# Mutating a nanobody against interleukin-1

Target, interleukin-1: MQRGKDPHERAKNAKGYILCPYPYICILTFSTGLSVIRPIVGNIQDNNHLVWVLQGQTLISVPGKHGKVPVTIALTPCKHPEALEKDRGNPVYLGLKEPQFCLLCTKVEDQPTLKLTEQNIMDLYNQAEPVKPFLFYHNQSGTTSTFESVAFPGWFIAVCSKGDCSLILTQELGQTYTTDFKFTVLA

Starting nanobody (VHH): EVQLVESGGGLVQAGGSLRLFCAASGFTFNNYFMAWLRQAPGKRREWVAYIVVGSGTEYADSVRDRFTISRDNAKNTVSLQMNSLKPEDTAIYFCAAHSFDTAVDYPSADWYDHWGQGTQVTVSS

In silico complex, binder last:
């Protein structure tokens, strides 16, 4: 769920402030009166306390006590959801705050595959049309989120339940893989 | 009518460099992912490089660190800078595009919506 403890929450900035008045939308406002949209950033983990870490150019899930620094996830909405299926969730782009990579759904040998590719998330947000291979339907129930590929309906971002594995796309919703994550907004 | 027109091919000595260009027309260029593929004599077409919306790029292992794909959305062009050329880079090079509406197996040559006619690159030893 968007929002810290106050819908008008501000983050201090040397020349401006940040407000996140709506789900998925944060606005940086400068003292000059200029405003720009910023991605929502947050932390992600699953119910087994696995977190996502960057190893090379691959996201892997590891125990939170592993000592590695978890990635900070960046998220922006798709501005034109009318071109997408209704009632499957809110379409969002997903990436890392640093480095500027985004999650991309593609195929490898006819298998839907999750990739991390160099991409500024705001360039996706600013496209006039939905960039479906980069889009996920975000569904939230309480504090639990799932992310379903827009390009490959029925395929979800998943990690193995035991950890120490790469993030994947899967259609299997069983004990081997988990698709449920807790996304905690930082700003 | 959709057109992709490659240019910049030619004969070059091994170790040399060449820059290919692809001019796009007849579709909304900014709604498409772009790629370069190549076909050597007697071989199947193989993927070379892929560029997403902004700066995100992917390369075949055989050309990584030698080739650079880029795009200019204002001019509707994609280019391929090819450095440290080897005789095995000799091929017809094709520009290709697919829309934002689908994901493709970009290591495969079978999934692109639009293709150019190709430009010949010949690397002499």

The site on the target combines strand residues such as Thr106, Lys107 and Lys115, helical residues such as Asp123, Lys132, Pro133 and Phe134, and loop residues such as Gln127, Val131 and Phe152. Numbering is sequential along each chain, with no antibody scheme applied. All structures and binding outcomes here are predicted, and none has been measured.

Each trial modifies the parent, meaning the best design so far, and is compared with it. Mutations are carried forward only when a variant becomes the new parent.

## Trial 1

Q: What happens when binder Gly56 goes to Asn in CDR2 and Phe100 to Val in CDR3?

A: There is a large predicted loss. In the parent, Gly56 and Phe100 form main-chain hydrogen bonds with target Glu118 and Lys132 respectively, and Phe100 rests against target Gln127 and Val131. The variant cannot be placed reliably. Valine may cover too little surface, or asparagine may crowd the backbone contact.

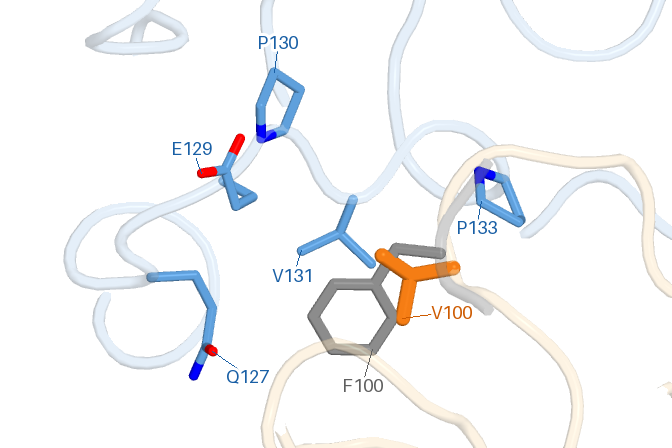
Phe100 to Val, overlaid on the parent's pose, with the old side chain gray, the new one orange and target Gln127, Val131 and their neighbors blue. Only one of the repeated predictions is pictured each time, with dashes for its possible hydrogen bonds; the text counts only contacts that most of the models share.

## Trial 2

Q: How does binder Val53 to Ser, in CDR2, fare?

A: The modelled interaction gets weaker. Val53 nestles against target Leu124, Gln127 and Val131, whereas the serine variant has no dependable pose. A small polar side chain probably suits this partly hydrophobic patch poorly.

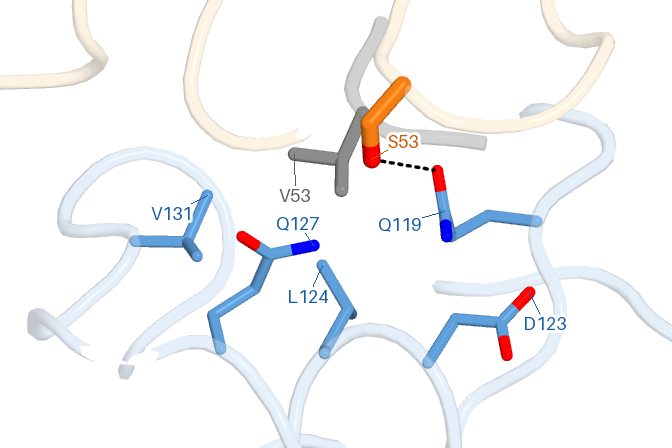
Val53 to Ser beside target Leu124, Gln127 and Val131.

## Trial 3

Q: What does binder Gly54 to Lys, in CDR2, do?

A: It brings a large predicted gain and makes a new parent. Glycine's backbone hydrogen bond to target Gln119 gives way to lysine packing against target Asp123, and binder Gly56 takes over the bond to Gln119. A long, positive side chain beside an acidic residue plausibly outweighs the contacts that binder Phe33 and Phe100 lose with target Val131 and Gln127, respectively.

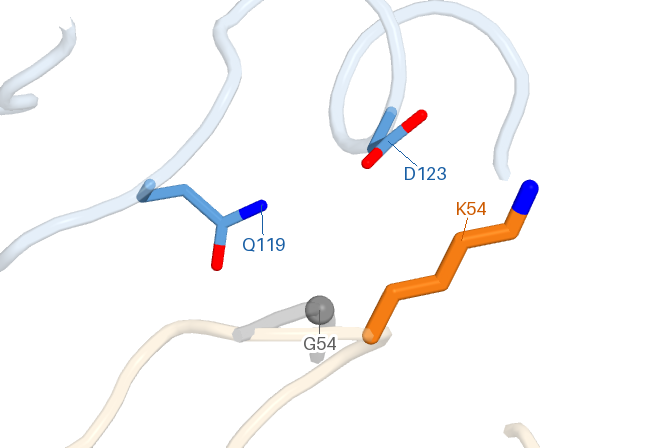
Gly54 to Lys with target Gln119 and Asp123.

## Trial 4

Q: What follows from binder Asp105 to Gly, in CDR3?

A: The modelled interaction gets much weaker. Asp105 lies against target Lys107, and with glycine no convincing complex emerges. Removing the side chain may sacrifice both packing and charge attraction while loosening the loop.

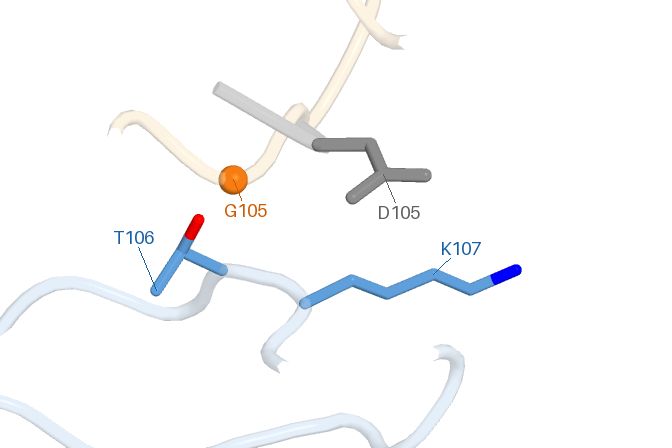
Asp105 to Gly near target Thr106 and Lys107.

## Trial 5

Q: What is the effect of binder Asp101 to Ser, in CDR3?

A: Predicted binding is essentially unchanged, and the parent stays. Asp101 packs against target Lys132 and forms a salt bridge with it, while serine only grazes it. The bridge apparently adds little, as is common where water competes for surface charges.

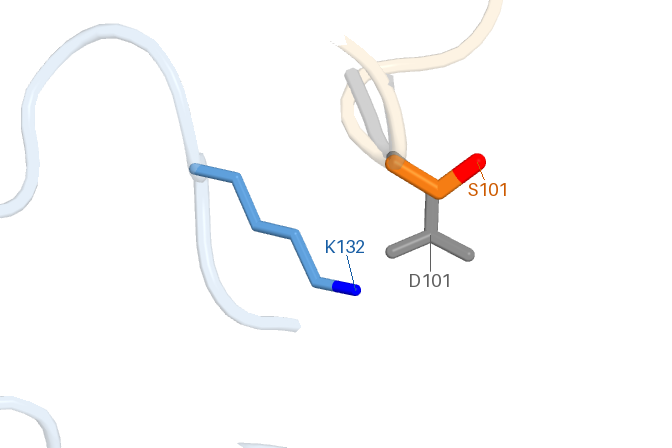
Asp101 to Ser next to target Lys132.

## Trial 6

Q: How do binder Tyr50 to Phe and Gly56 to Arg, both in CDR2, fare together?

A: A large predicted loss results. The parent's Tyr50 hydrogen-bonds to target Thr117 and its Gly56 backbone to target Gln119, but the variant's placement is uncertain. Phenylalanine lacks the hydroxyl, and arginine adds bulk where the loop runs close to the target. Either could be responsible.

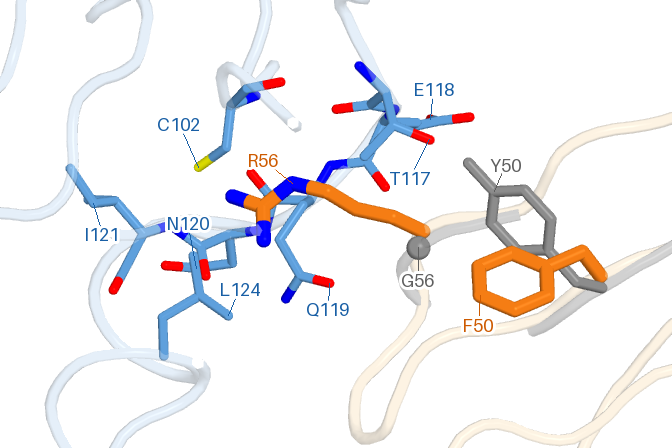
Tyr50 to Phe and Gly56 to Arg, overlaid on the parent's pose near target Thr117, Glu118 and Gln119.

## Trial 7

Q: What comes of binder Phe33 to Asp in CDR1 with Asp105 to Glu in CDR3?

A: The modelled interaction is far weaker. Phe33 sits against target Pro133 and Asp105 against target Lys107, and the variant yields no trustworthy structure for comparison. A charge facing nonpolar proline seems costly, though glutamate's extra length could also disturb the fit.

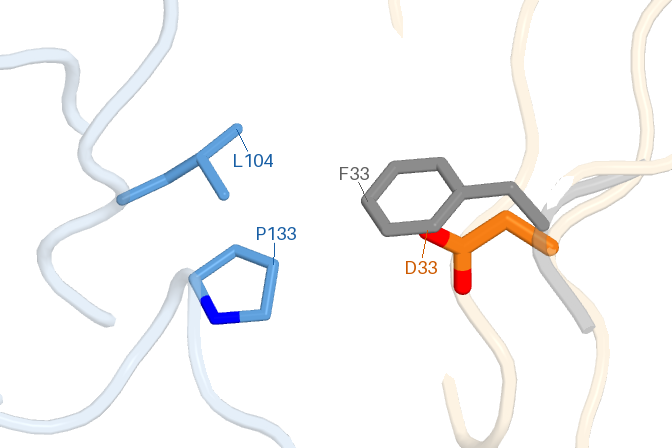
Phe33 to Asp, overlaid on the parent's pose beside target Leu104 and Pro133.

## Trial 8

Q: What if binder Val53 to Ser is combined with Asp101 to Leu?

A: The pair gives a large predicted loss. In this parent, Val53 contacts target Asp123 and Gln127, and Asp101 pairs with target Lys132. The variant's contacts cannot be read with confidence. Ser53 was unfavorable alone in an earlier parent and probably contributes, while leucine's share is unknown.

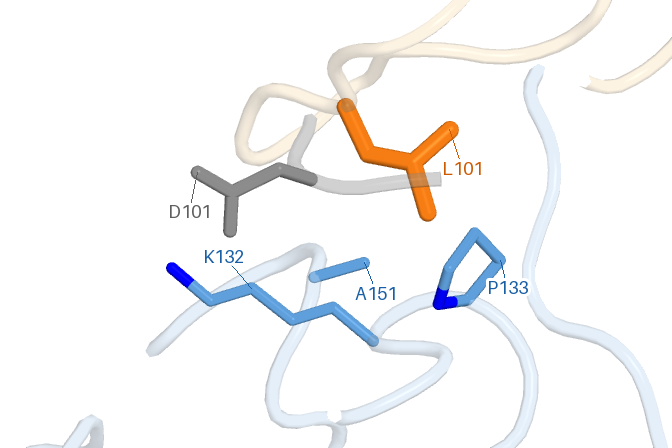
Asp101 to Leu, overlaid on the parent's pose near target Lys132, Pro133 and Ala151.

## Trial 9

Q: What do binder Val53 to Ile in CDR2 and Pro107 to Tyr in CDR3 do?

A: The modelled interaction gets stronger, and both mutations enter the parent. Ile53 keeps valine's contacts with target Asp123 and Gln127 and also reaches Leu124. Where Pro107 only brushes target Lys107, Tyr107 lies against target Lys115. Nearby packing shifts too, with binder Phe33 gaining target Phe134 and binder Val104 easing off target Thr106 and Pro133. Both larger side chains may fill spare room, but neither can be credited alone.

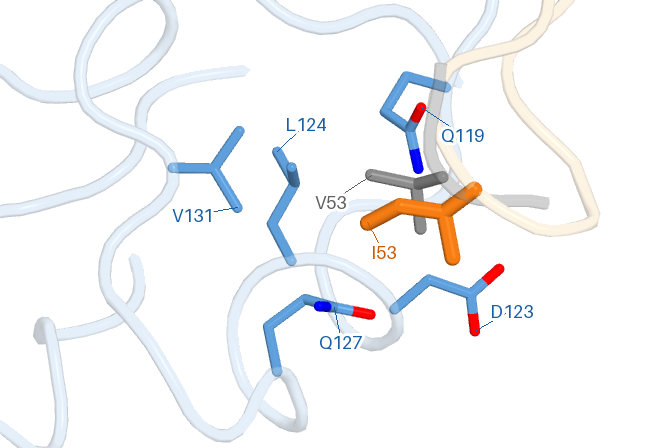
Val53 to Ile among target Asp123, Leu124 and Gln127.

## Trial 10

Q: How does the binder respond to Thr57 to Lys in CDR2 and Tyr106 to Ser in CDR3?

A: It suffers a large predicted loss. Position 57 only skims target Glu118 with either side chain, but Tyr106 packs against target Thr106, which serine hardly reaches. Binder Glu58 replaces Tyr50 in bonding to target Thr117, while binder Phe33 and Asp101 lose packing. Reduced bulk at binder position 106 is a plausible cause, although it is not isolated.

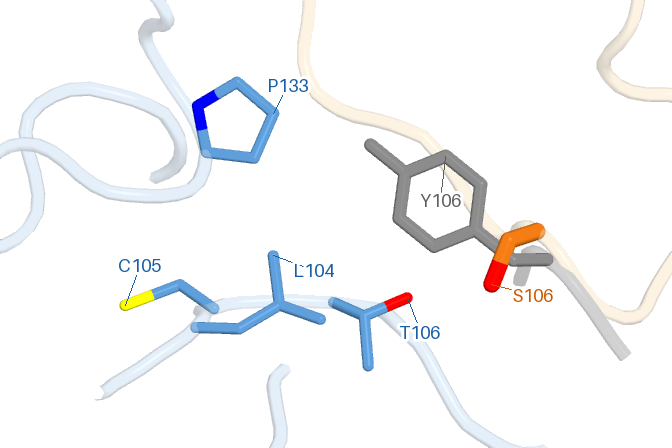
Tyr106 to Ser near target Leu104, Thr106 and Pro133.

## Trial 11

Q: What results from binder Ser55 to His in CDR2 and Ala103 to Leu in CDR3?

A: The modelled interaction weakens sharply. Ser55 hydrogen-bonds to target Asp123 and the backbone of Asn120, while Ala103 tucks against target Pro133 and Phe152. No reliable arrangement is found for the variant, perhaps because one or both replacements are too bulky.

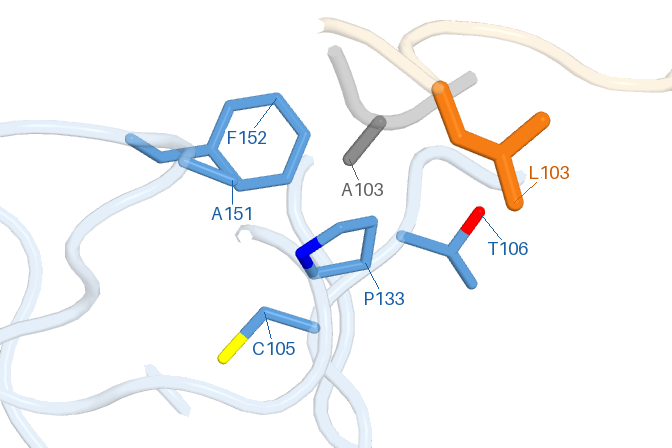
Ala103 to Leu beside target Pro133, Ala151 and Phe152.

## Trial 12

Q: How does binder Asp105 to Ala fare?

A: The predicted loss is large. Aspartate's packing against target Lys107 dwindles to a glancing touch on Thr106 and Lys107. Binder Asp101 and Ala103 also lose packing, though Phe33 picks up target Val131. Since alanine and glycine both fare badly, aspartate's reach or charge probably matters, beyond any effect on loop flexibility.

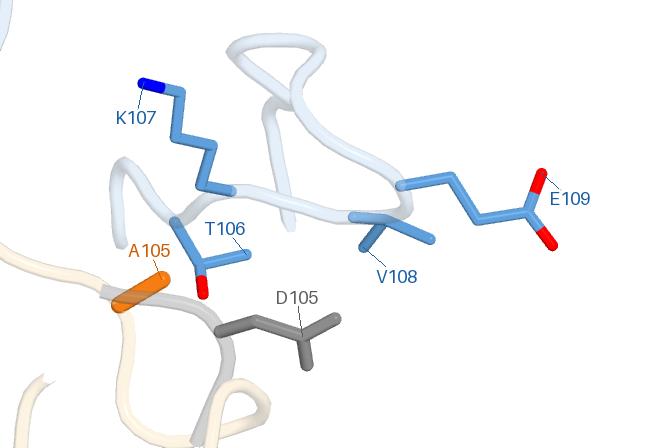
Asp105 to Ala along target Thr106, Lys107, Val108 and Glu109.

## Trial 13

Q: What happens with binder Gly56 to His and Asp101 to Gly?

A: The modelled interaction gets far weaker. Gly56 lightly touches target Glu118 and Gln119, Asp101 bridges to target Lys132, and the variant has no well-defined pose. That bridge seemed dispensable in trial 5, so crowding by histidine or added flexibility from glycine is a likelier explanation.

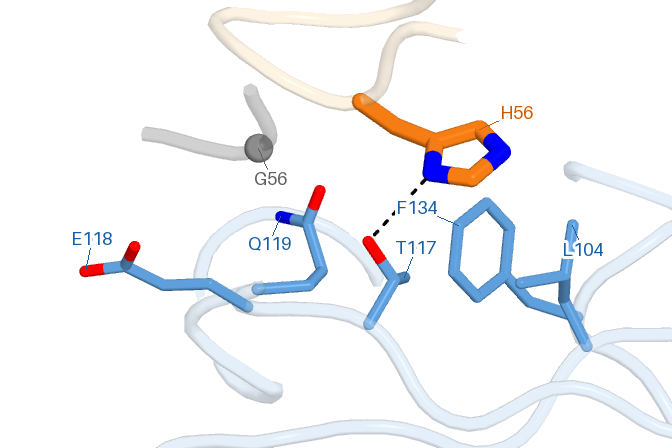
Gly56 to His near target Thr117, Glu118 and Gln119.

## Trial 14

Q: What is the outcome of binder Asp101 to Arg and Tyr106 to Leu, both in CDR3?

A: A predicted gain makes this the new parent. Position 101 trades its salt bridge and packing with target Lys132 for a backbone hydrogen bond to it. Position 106 likewise exchanges packing for a backbone hydrogen bond to target Thr106.

Binder Phe33, Ile53 and Phe100 gain contact with target Val131, Gln119 and Glu129, respectively. Meanwhile, binder Tyr50 loses its bond to target Thr117, and binder Ile53 and Ser55 release target Asp123. The interface appears to resettle, and these exchanges do not reveal which mutation helps or why.

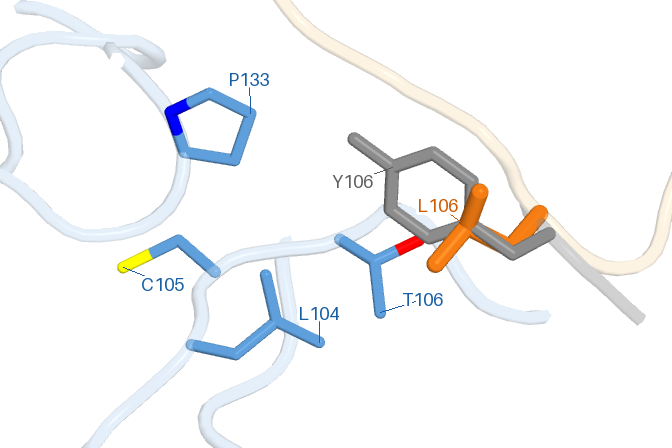
Tyr106 to Leu near target Leu104, Thr106 and Pro133.

## Trial 15

Q: What do binder Val52 to Tyr and Ser55 to Tyr, both in CDR2, bring?

A: They bring a large predicted loss. Tyr52 keeps valine's contact with target Phe134 and adds Leu104 and Thr117, while Tyr55 presses on target Glu118, which serine only grazes. Elsewhere, binder Ile53 and Phe100 lose packing against target Gln119 and Pro133, and binder Arg101 loses its bond to target Lys132. The rings may make local contacts at the cost of displacing other residues.

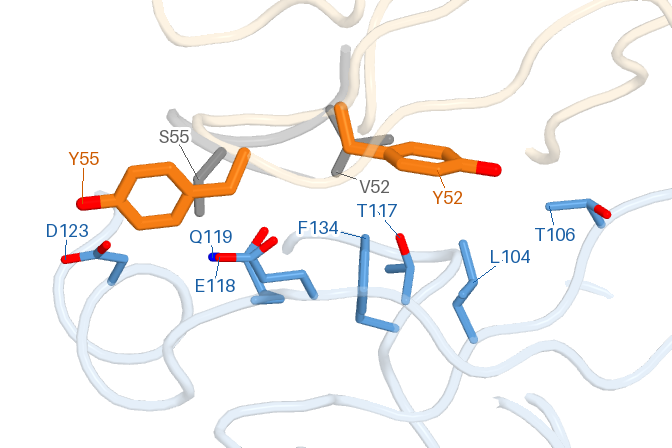
Val52 to Tyr and Ser55 to Tyr with target Leu104, Thr117, Glu118 and Phe134.

## What this target wants from a binder

The best design comes from trial 14 and shows a large predicted gain over the start. It carries Val53 to Ile, Gly54 to Lys, Asp101 to Arg, Tyr106 to Leu and Pro107 to Tyr, and its interface is modelled with confidence.

Final sequence: EVQLVESGGGLVQAGGSLRLFCAASGFTFNNYFMAWLRQAPGKRREWVAYIVIKSGTEYADSVRDRFTISRDNAKNTVSLQMNSLKPEDTAIYFCAAHSFRTAVDLYSADWYDHWGQGTQVTVSS

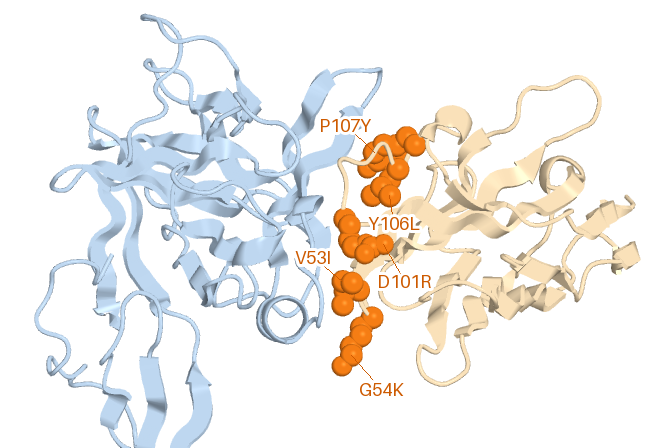
The final complex, with the target pale blue, the binder pale orange and side chains that differ from the start as orange spheres.

The predictions favor a nonpolar center, with binder Phe33 and Phe100 over target Val131 and Pro133, binder Val52 against target Phe134, and binder Ala103 against target Phe152. A branched hydrophobic residue suits binder position 53, near target Gln127.

Around that center they favor complementary charges. Binder Lys54, the one mutation with a predicted gain on its own, ends up salt-bridged to target Asp123. Binder Asp105 meets target Lys107, and binder Glu58 pairs with target Lys115, which binder Tyr107 also packs against and hydrogen-bonds to. Backbone hydrogen bonds link binder Val104 and Leu106 to target Thr106, and binder Phe100 and Arg101 to target Lys132. Position 101 need not be acidic.

The clearest things to avoid in the binder are serine at 53 and a trimmed side chain at 105. On evidence from paired mutations only, the predictions also disfavor replacing Gly56, removing the rings at 33 or 100, placing serine at 106, and adding bulk at 52, 55 or 103.